Scientist: The target is ribonuclease VapC from Mycobacteriaceae: MRCVDVNVLVYAHRADMPEHQAYRGLLEDLANAEEPLGLPDAVCSGFLRVMTNRRVFSVPSPAGEVWQAIDSLLTAPAVMRLRAGERHWSLFRRLVDEAGVTGNDIADAYLAAYAVENNATWLSADRGFSRFRGLRYRHPLD

The starting minibinder is: QKKSPVKRKRERLEKLGKSTKFRFKGENKTPAAKNATEKERKKPALRLFYFEKGLYNEEIDKLI

This is the structural model for those sequences.
Amino acid sequence: MRCVDVNVLVYAHRADMPEHQAYRGLLEDLANAEEPLGLPDAVCSGFLRVMTNRRVFSVPSPAGEVWQAIDSLLTAPAVMRLRAGERHWSLFRRLVDEAGVTGNDIADAYLAAYAVENNATWLSADRGFSRFRGLRYRHPLD
Amino acid sequence: QKKSPVKRKRERLEKLGKSTKFRFKGENKTPAAKNATEKERKKPALRLFYFEKGLYNEEIDKLI
């Protein structure tokens, strides 16, 4: 199983992002592969938050457009919606404690716990995820 | 014989008469300018990075 971070979805859906065409092609390949693509609920929430935010984009995406993008992904053959399972909370706590993350970096541990719980490769443009022990992190374009 | 989760989902989609392939719909023009420079494309990415880290402020905007 592979899981994608919010930034992967944002780069694939916005032409004003660097490497947009590469991320668009990657996301299509992931969504059509034989290997499952896990899509955590928290990643979908973060995608909505970022795409609609005037602090990130001078012309934000309308929320309805972002929901349509999420719905389209959720119908894709390889895409599996992930909910936090029974182990997510204890994995989250361990990732926070072992990496010593604080403040806004705690959110990264929360997302990483989805990937660890599902034994998934975590694809993120944020190389800071390499700090988490037990996370199979890869940069999406590497 | 165990079928993969993806194969099971493809079979369900076929039974419902739905597409078994994901594609981005058409030429979705994002609001972004098609002729944006590399610097203009990097600015939203830097804002995203600092925003997710809780470091975004007016000083970061001056640097990008």
């Amino acid at each position: 199983m592979r899981c994608v971070d919010v930034n992967v979805l944002v780069y694939a859906h916005r032409a004003d992002m660097p490497e947009h065409q590469a991320y668009r092609g990657l996301l299509e390949d992931l969504a059509n592969a034989e290997e499952p693509l896990g899509l955590p609920d928290a990643v979908c929430s973060g995608f909505l938050r970022v795409m609609t935010n005037r602090r990130v984009f001078s012309v934000p995406s309308p929320a309805g457009e972002v929901w349509q993008a999420i719905d389209s992904l959720l119908t894709a053959p390889a895409v599996m919606r992930l909910r936090a399972g029974e182990r997510h909370w204890s994995l989250f706590r361990r990732l926070v404690d072992e990496a010593g993350v604080t403040g806004n970096d705690i959110a990264d541990a929360y997302l990483a716990a989805y990937a660890v719980e599902n034994n998934a490769t975590w694809l993120s443009a944020d190389r800071g995820f390499s700090r988490f022990r037990g996370l199979r992190y890869r940069h999406p374009l590497d | 014989q165990k079928k993969s989760p993806v194969k099971r989902k493809r079979e369900r989609l076929e039974k419902l008469g739905k597409s078994t392939k994901f594609r981005f719909k058409g030429e979705n023009k994002t609001p972004a300018a098609k002729n944006a420079t590399e610097k203009e494309r990097k600015k939203p990415a830097l804002r995203l990075f600092y925003f997710e880290k809780g470091l975004y402020n007016e000083e970061i905007d001056k640097l990008i």

Colleague: All structures here, and all judgments of stronger, weaker or unchanged binding, are computed rather than measured.

Scientist: Does F24L/R41K improve the binder's fit to the target?

Colleague: No, predicted binding is about the same. Leucine keeps most of phenylalanine's loop contacts but loses target A12, while lysine in helix 3 adds target M17 and P18 to D16. The starting design stays.

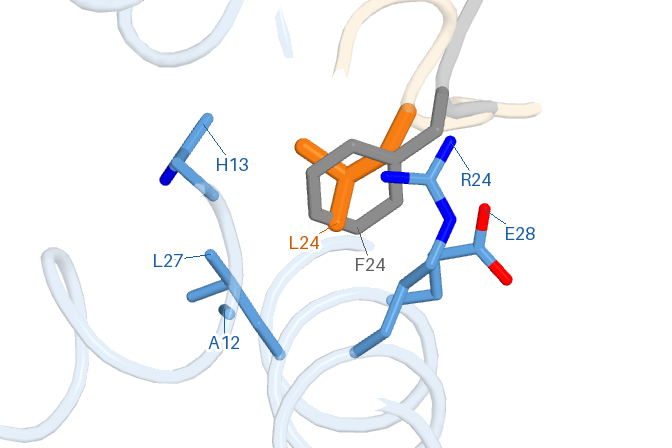
F24L near target H13, R24 and E28, with the old side chain gray, the new one orange and target residues blue. Throughout, dashed lines are the polar contacts of just the one model drawn; some don't hold up in repeat predictions, and the text doesn't count them.

Scientist: Does K9E/L13E/K21Y leave binding intact?

Colleague: No, it is predicted to impair binding, and no reliable pose emerges. In helix 1, K9 hydrogen-bonds to the target backbone at L74, A76 and V79, and L13 rests against target P77. Glutamate cannot donate those bonds, which may contribute.

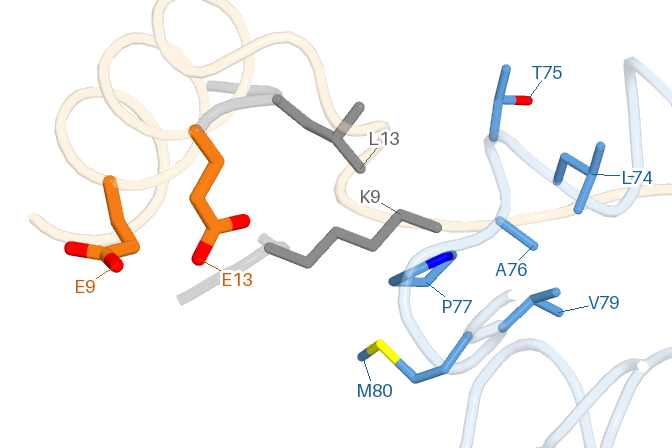
K9E and L13E, laid onto the earlier pose, near target L74, A76, P77 and V79.

Scientist: What's the verdict on K9M/R47F?

Colleague: Unfavorable: weaker predicted binding, again with an uncertain pose. Methionine lacks lysine's hydrogen-bonding amine, though replacing R47, which lies against target V56, could also matter.

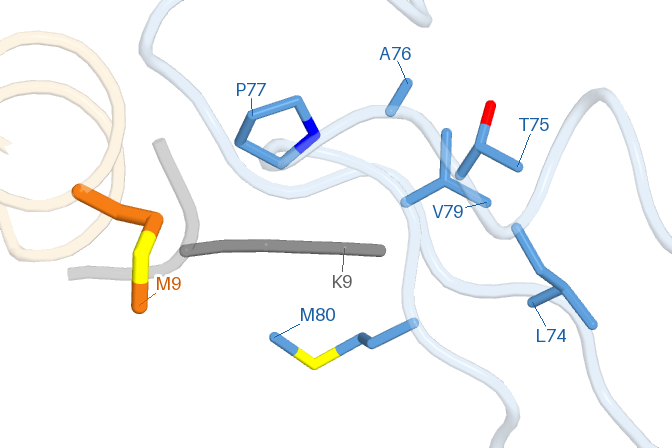
K9M beside target L74, A76 and V79.

Scientist: What happens to affinity with R23H/F24A/E52Q?

Colleague: Predicted affinity holds steady, so the starting design stays. Position 23 only grazes the target either way. A24 gives up most of the ring's packing but hydrogen-bonds through its backbone to target R24 and E28. Q52 turns a salt bridge with target R49 into a hydrogen bond. The ring at 24 seems dispensable.

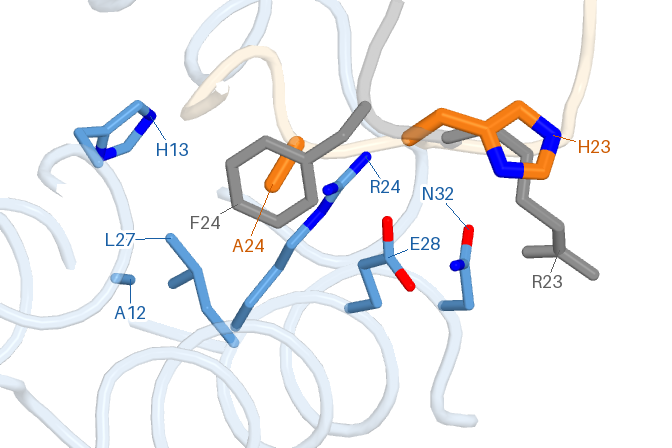
F24A and R23H near target H13, R24 and E28.

Scientist: Does R10W/T20F/K53T improve complementarity?

Colleague: No, predicted binding worsens, and the binder cannot be placed with confidence. The substitutions remove the charges pairing R10 with target E34, and K53 with target D105, D108 and D126. Either loss could matter, as could the bulk at 20.

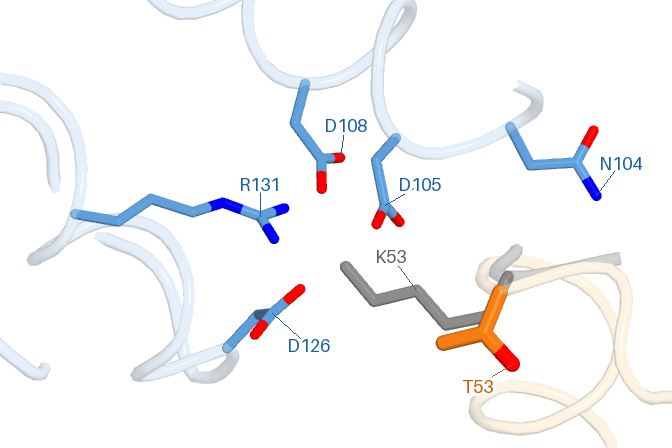
K53T near target D105, D108 and D126.

Scientist: Does binding survive G26P/P44I?

Colleague: Yes, and it is predicted to improve greatly, making this the best design so far. In helix 3, I44 keeps proline's contact with target F57 and adds D16 and M17, plausibly burying more surface. P26 loses glycine's backbone bond to target R24, but binder K25 gains one, and binder E27 bonds to target H20 and Q21. Proline may stiffen the loop, though neither substitution is isolated.

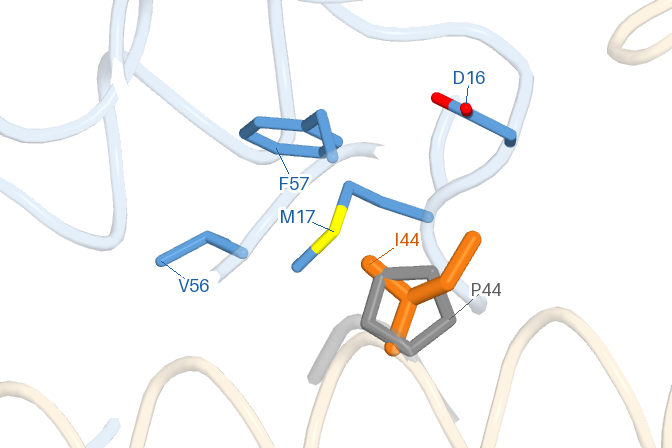
P44I beside target D16, M17 and F57.

Scientist: On that background, what's the verdict on R10E/A45K?

Colleague: Unfavorable: much weaker predicted binding. E10 loses the salt bridge to target E34 and brings a like charge into that region, and binder V6 loses E34 too. Position 45 still touches target P18, so the charge reversal seems the likelier cause.

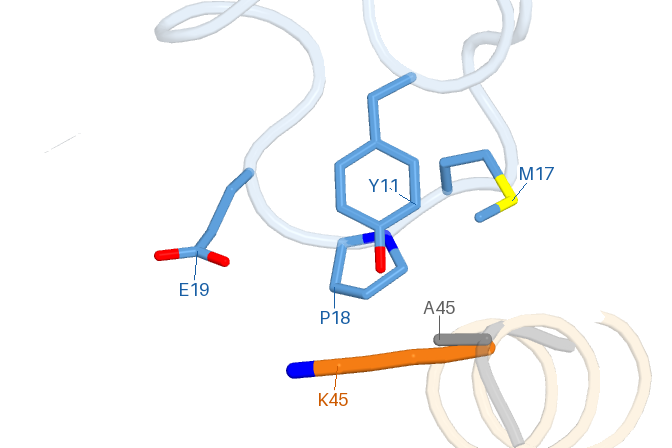
A45K near target M17, P18 and E19.

Scientist: How does affinity respond to P5M/I44P?

Colleague: Predicted affinity falls sharply. M5 packs more closely on target M80, but P44 loses target D16 and M17, keeping only F57. That suggests isoleucine's reach matters, though position 5 changes too.

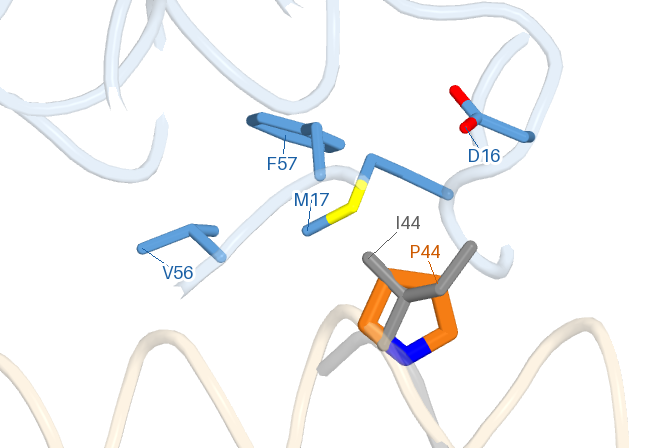
I44P beside target D16, M17 and F57.

Scientist: Does R23H/F24Y improve the interface?

Colleague: No, predicted binding is essentially unchanged, and neither is kept. H23 stays peripheral. Y24 hydrogen-bonds to target H13 and reaches L73, but neighboring loop residues lose bonds to target R24 and H20, perhaps cancelling the gains.

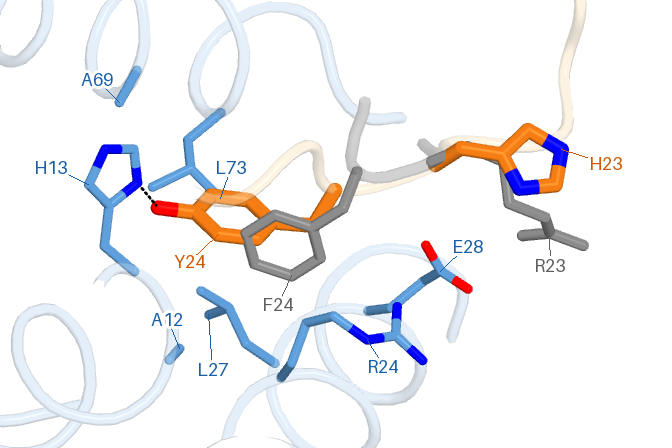
F24Y and R23H near target H13, E28 and L73.

Scientist: Does F22L/R41W leave binding intact?

Colleague: No, predicted binding suffers badly. In the loop, F22 spans target E28, A31, S72, L73 and A76, and the smaller leucine loses E28 and L73. W41 loses arginine's hydrogen bond to the target A15 backbone and its contact with M17. Both could contribute.

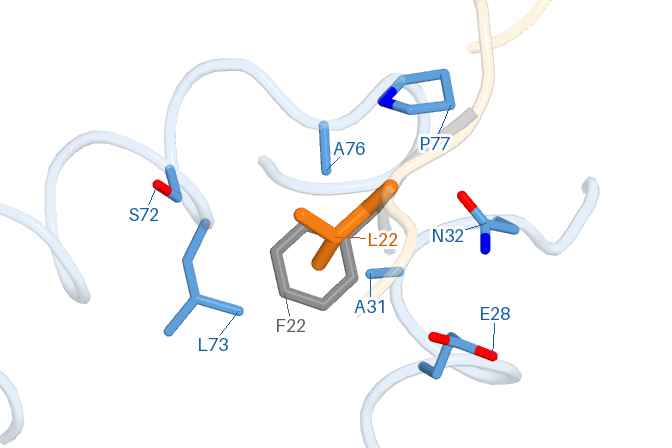
F22L among target E28, A31, S72 and L73.

Scientist: What's the binding verdict on L13H/F24H/P26G?

Colleague: Unfavorable: far weaker predicted binding. Binder position 13 loses its packing against target P77, and G26 makes no lasting contact. H24 gains hydrogen bonds to target A12 and H13 but leaves L27. Lost hydrophobic contact and a looser loop are plausible causes.

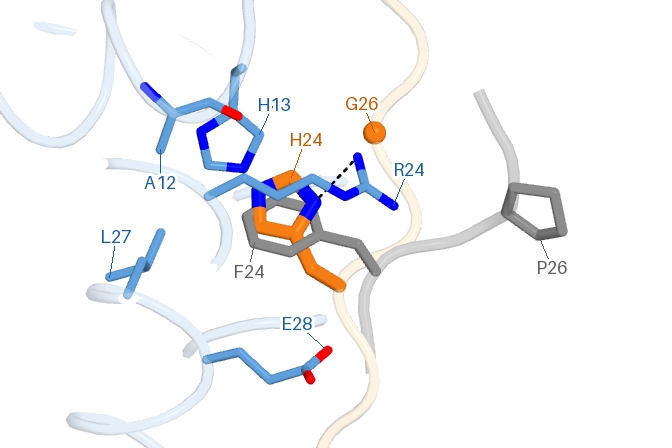
F24H and P26G near target A12, H13 and R24.

Scientist: What happens to affinity with V6Y/E52Q/Y56W?

Colleague: Predicted affinity falls. Y6 trades target E34 and A78 for M80, while binder K9 and L13 lose contacts, so the ring may displace helix 1. Q52 gives up the salt bridge to target R49, as in an earlier neutral design, and W56 adds a bond to the target R55 backbone.

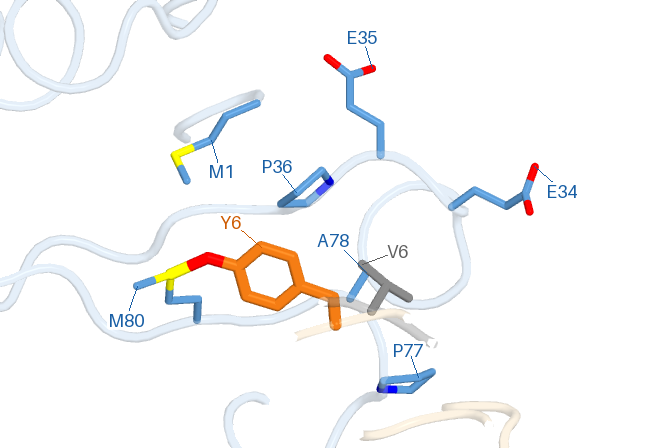
V6Y near target E34, P36, A78 and M80.

Scientist: Does F24V/E27I/R41K improve complementarity?

Colleague: Yes, predicted binding improves, and this becomes the best design so far. Position 27 leaves target H20 and Q21 to pack against M51, S61, E65 and V66, a partly hydrophobic patch suited to isoleucine, and pairs its backbone with target H13. V24 keeps most of the ring's contacts, and K41 still lies along target D16, M17 and P18. Since F24L/R41K is neutral, I27 is the likeliest contributor, though it is not tested alone.

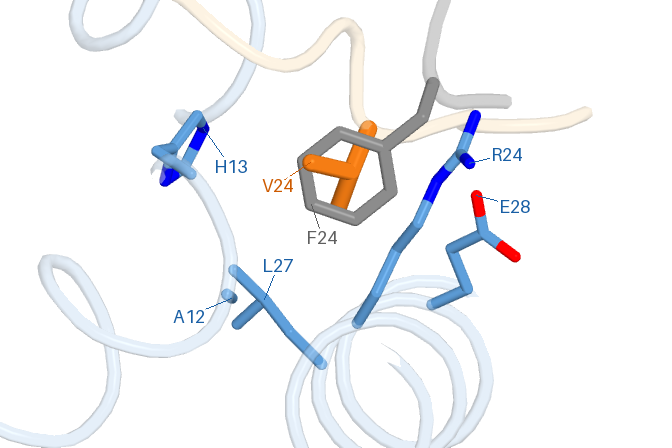
F24V beside target H13, R24, L27 and E28.

Scientist: From there, does P26N/K41L preserve binding?

Colleague: No, predicted binding is much weaker. Position 26 moves from target H20 and R24 to bond with E65 and Q68, and binder I27 loses target M51 and its backbone bond to H13. L41 keeps lysine's partners, so loop rearrangement may be responsible, or the lost charge near target D16.

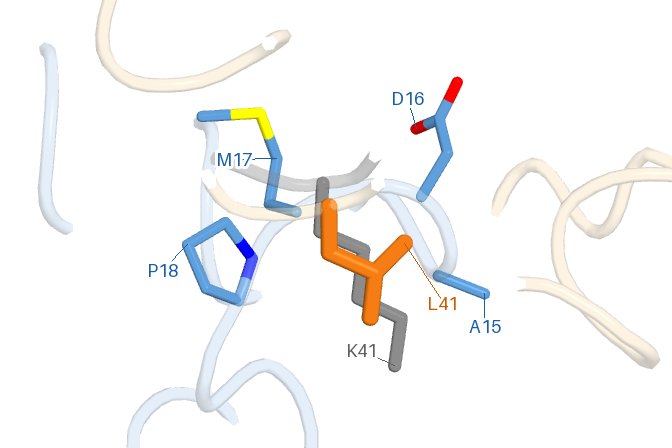
K41L beside target D16, M17 and P18.

Scientist: What's the verdict on K9E/A45V/E52L?

Colleague: Unfavorable: a large predicted loss of binding. E9 loses all of lysine's bonds to the target backbone, and L52 swaps the salt bridge with target R49 for contact with V50. V45 still touches target P18. Every design replacing K9 fares worse, though always alongside other substitutions.

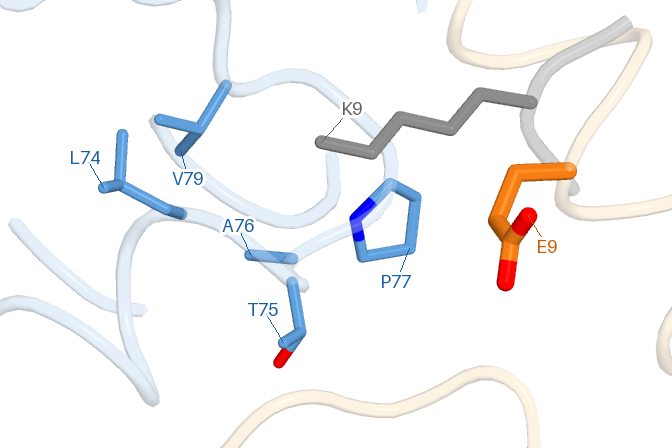
K9E near target L74, A76 and V79.

Scientist: What does N28F/A33Y/F51Y do to affinity?

Colleague: Predicted affinity drops. N28 hydrogen-bonds to target R14, S61 and the backbone of V59 and P60, whereas phenylalanine only leans on A15. Y33 in helix 2 picks up target R14 and V59, apparently without compensating, and Y51 keeps the same partners.

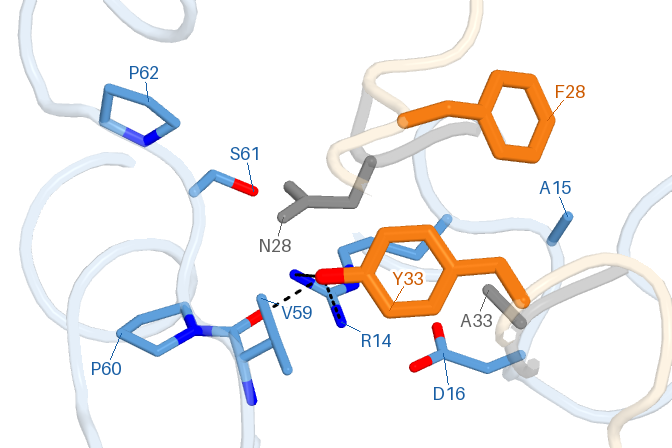
N28F and A33Y near target R14, A15, V59 and S61.

Scientist: Does A36I/K53P give a better fit?

Colleague: No, predicted binding worsens greatly. I36 touches target D16 as alanine does, but P53 loses the salt bridges to target D105, D108 and D126 and merely rests on N104. That acidic cluster probably favors a positive charge, and proline may also distort the end of helix 3.

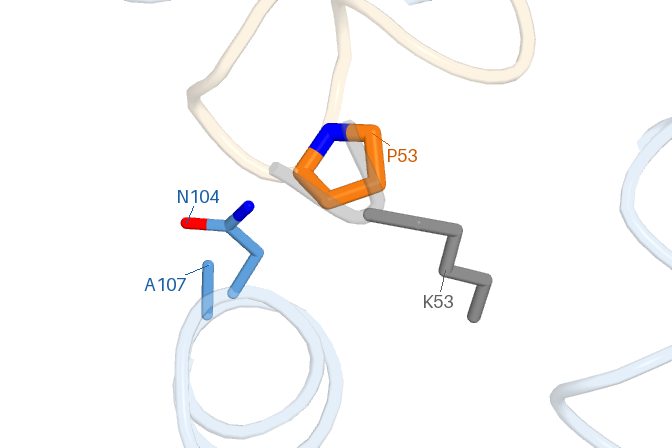
K53P, with the old binder laid onto the new pose, near target N104 and A107.

Scientist: Does P26A/N28D leave binding intact?

Colleague: Yes, predicted binding is essentially untouched, though neither is carried forward. A26 makes less contact than proline. D28 replaces asparagine's hydrogen bonds with a salt bridge to target R14, which may compensate despite the like charge of target D16 nearby.

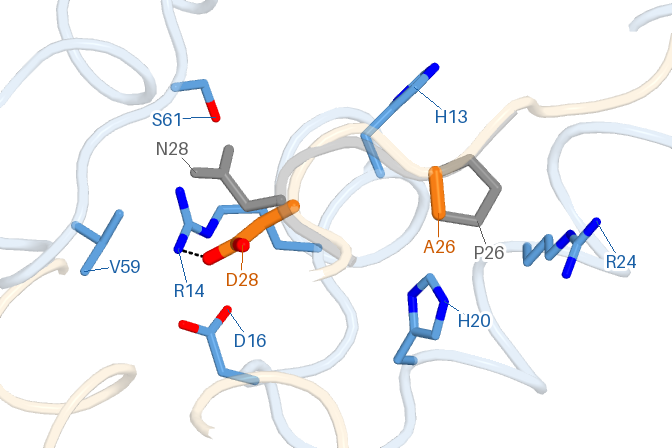
N28D and P26A near target R14, D16 and H20.

Scientist: What's the binding verdict on A33V/F51I?

Colleague: Favorable: stronger predicted binding, so both are kept. V33 adds target A15 to alanine's contact with D16. I51 keeps target R55 and V56 but loses N53, and the backbone of binder E52 gains a bond to target N104. Either branched side chain may fit more snugly; the contacts do not settle which.

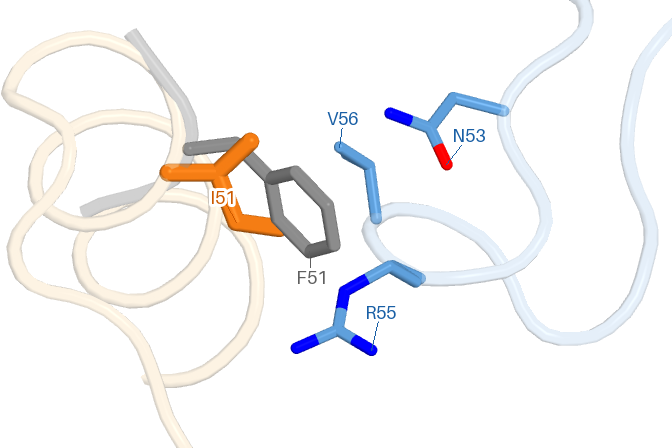
F51I beside target N53, R55 and V56.

Scientist: Which design is best overall?

Colleague: The one carrying F24V/G26P/E27I/A33V/R41K/P44I/F51I. It is predicted to bind far better than the start, with a confidently modelled interface: QKKSPVKRKRERLEKLGKSTKFRVKPINKTPAVKNATEKEKKKIALRLFYIEKGLYNEEIDKLI

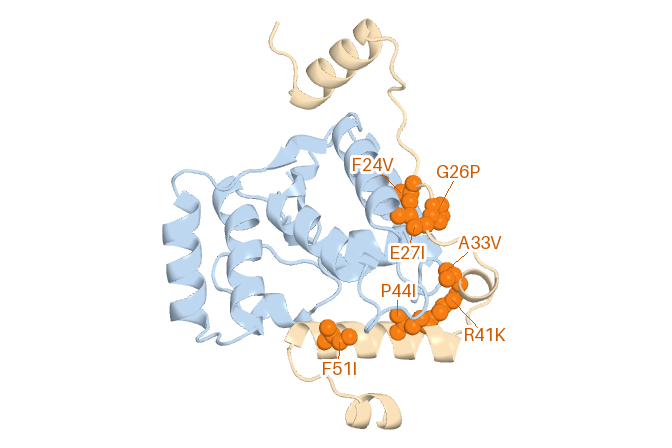
The final complex, with the target pale blue, the binder pale orange and side chains that differ from the start as orange spheres.

Scientist: So what does this target want from a binder?

Colleague: Since the substitutions come in groups, individual roles are inferred. The predictions favor positive side chains at binder positions 9, 10 and 53: K9 for the target backbone around A76, R10 near target N32 and E34, and K53 for the aspartate cluster. They favor hydrophobic packing from aromatic F22 against target A31 and L73, I27 against target M51 and V66, and I44 against target M17 and F57, supported by aliphatic residues at 6, 13, 33 and 51.

In the binder's loop, position 24 accepts many sizes, 26 suits proline or alanine, and 28 suits asparagine or aspartate facing target R14. The predictions disfavor acidic residues at 9 and 10, proline at 44 or 53, glycine or asparagine at 26, a smaller side chain at 22, and bulky rings at 6, 28 or 41.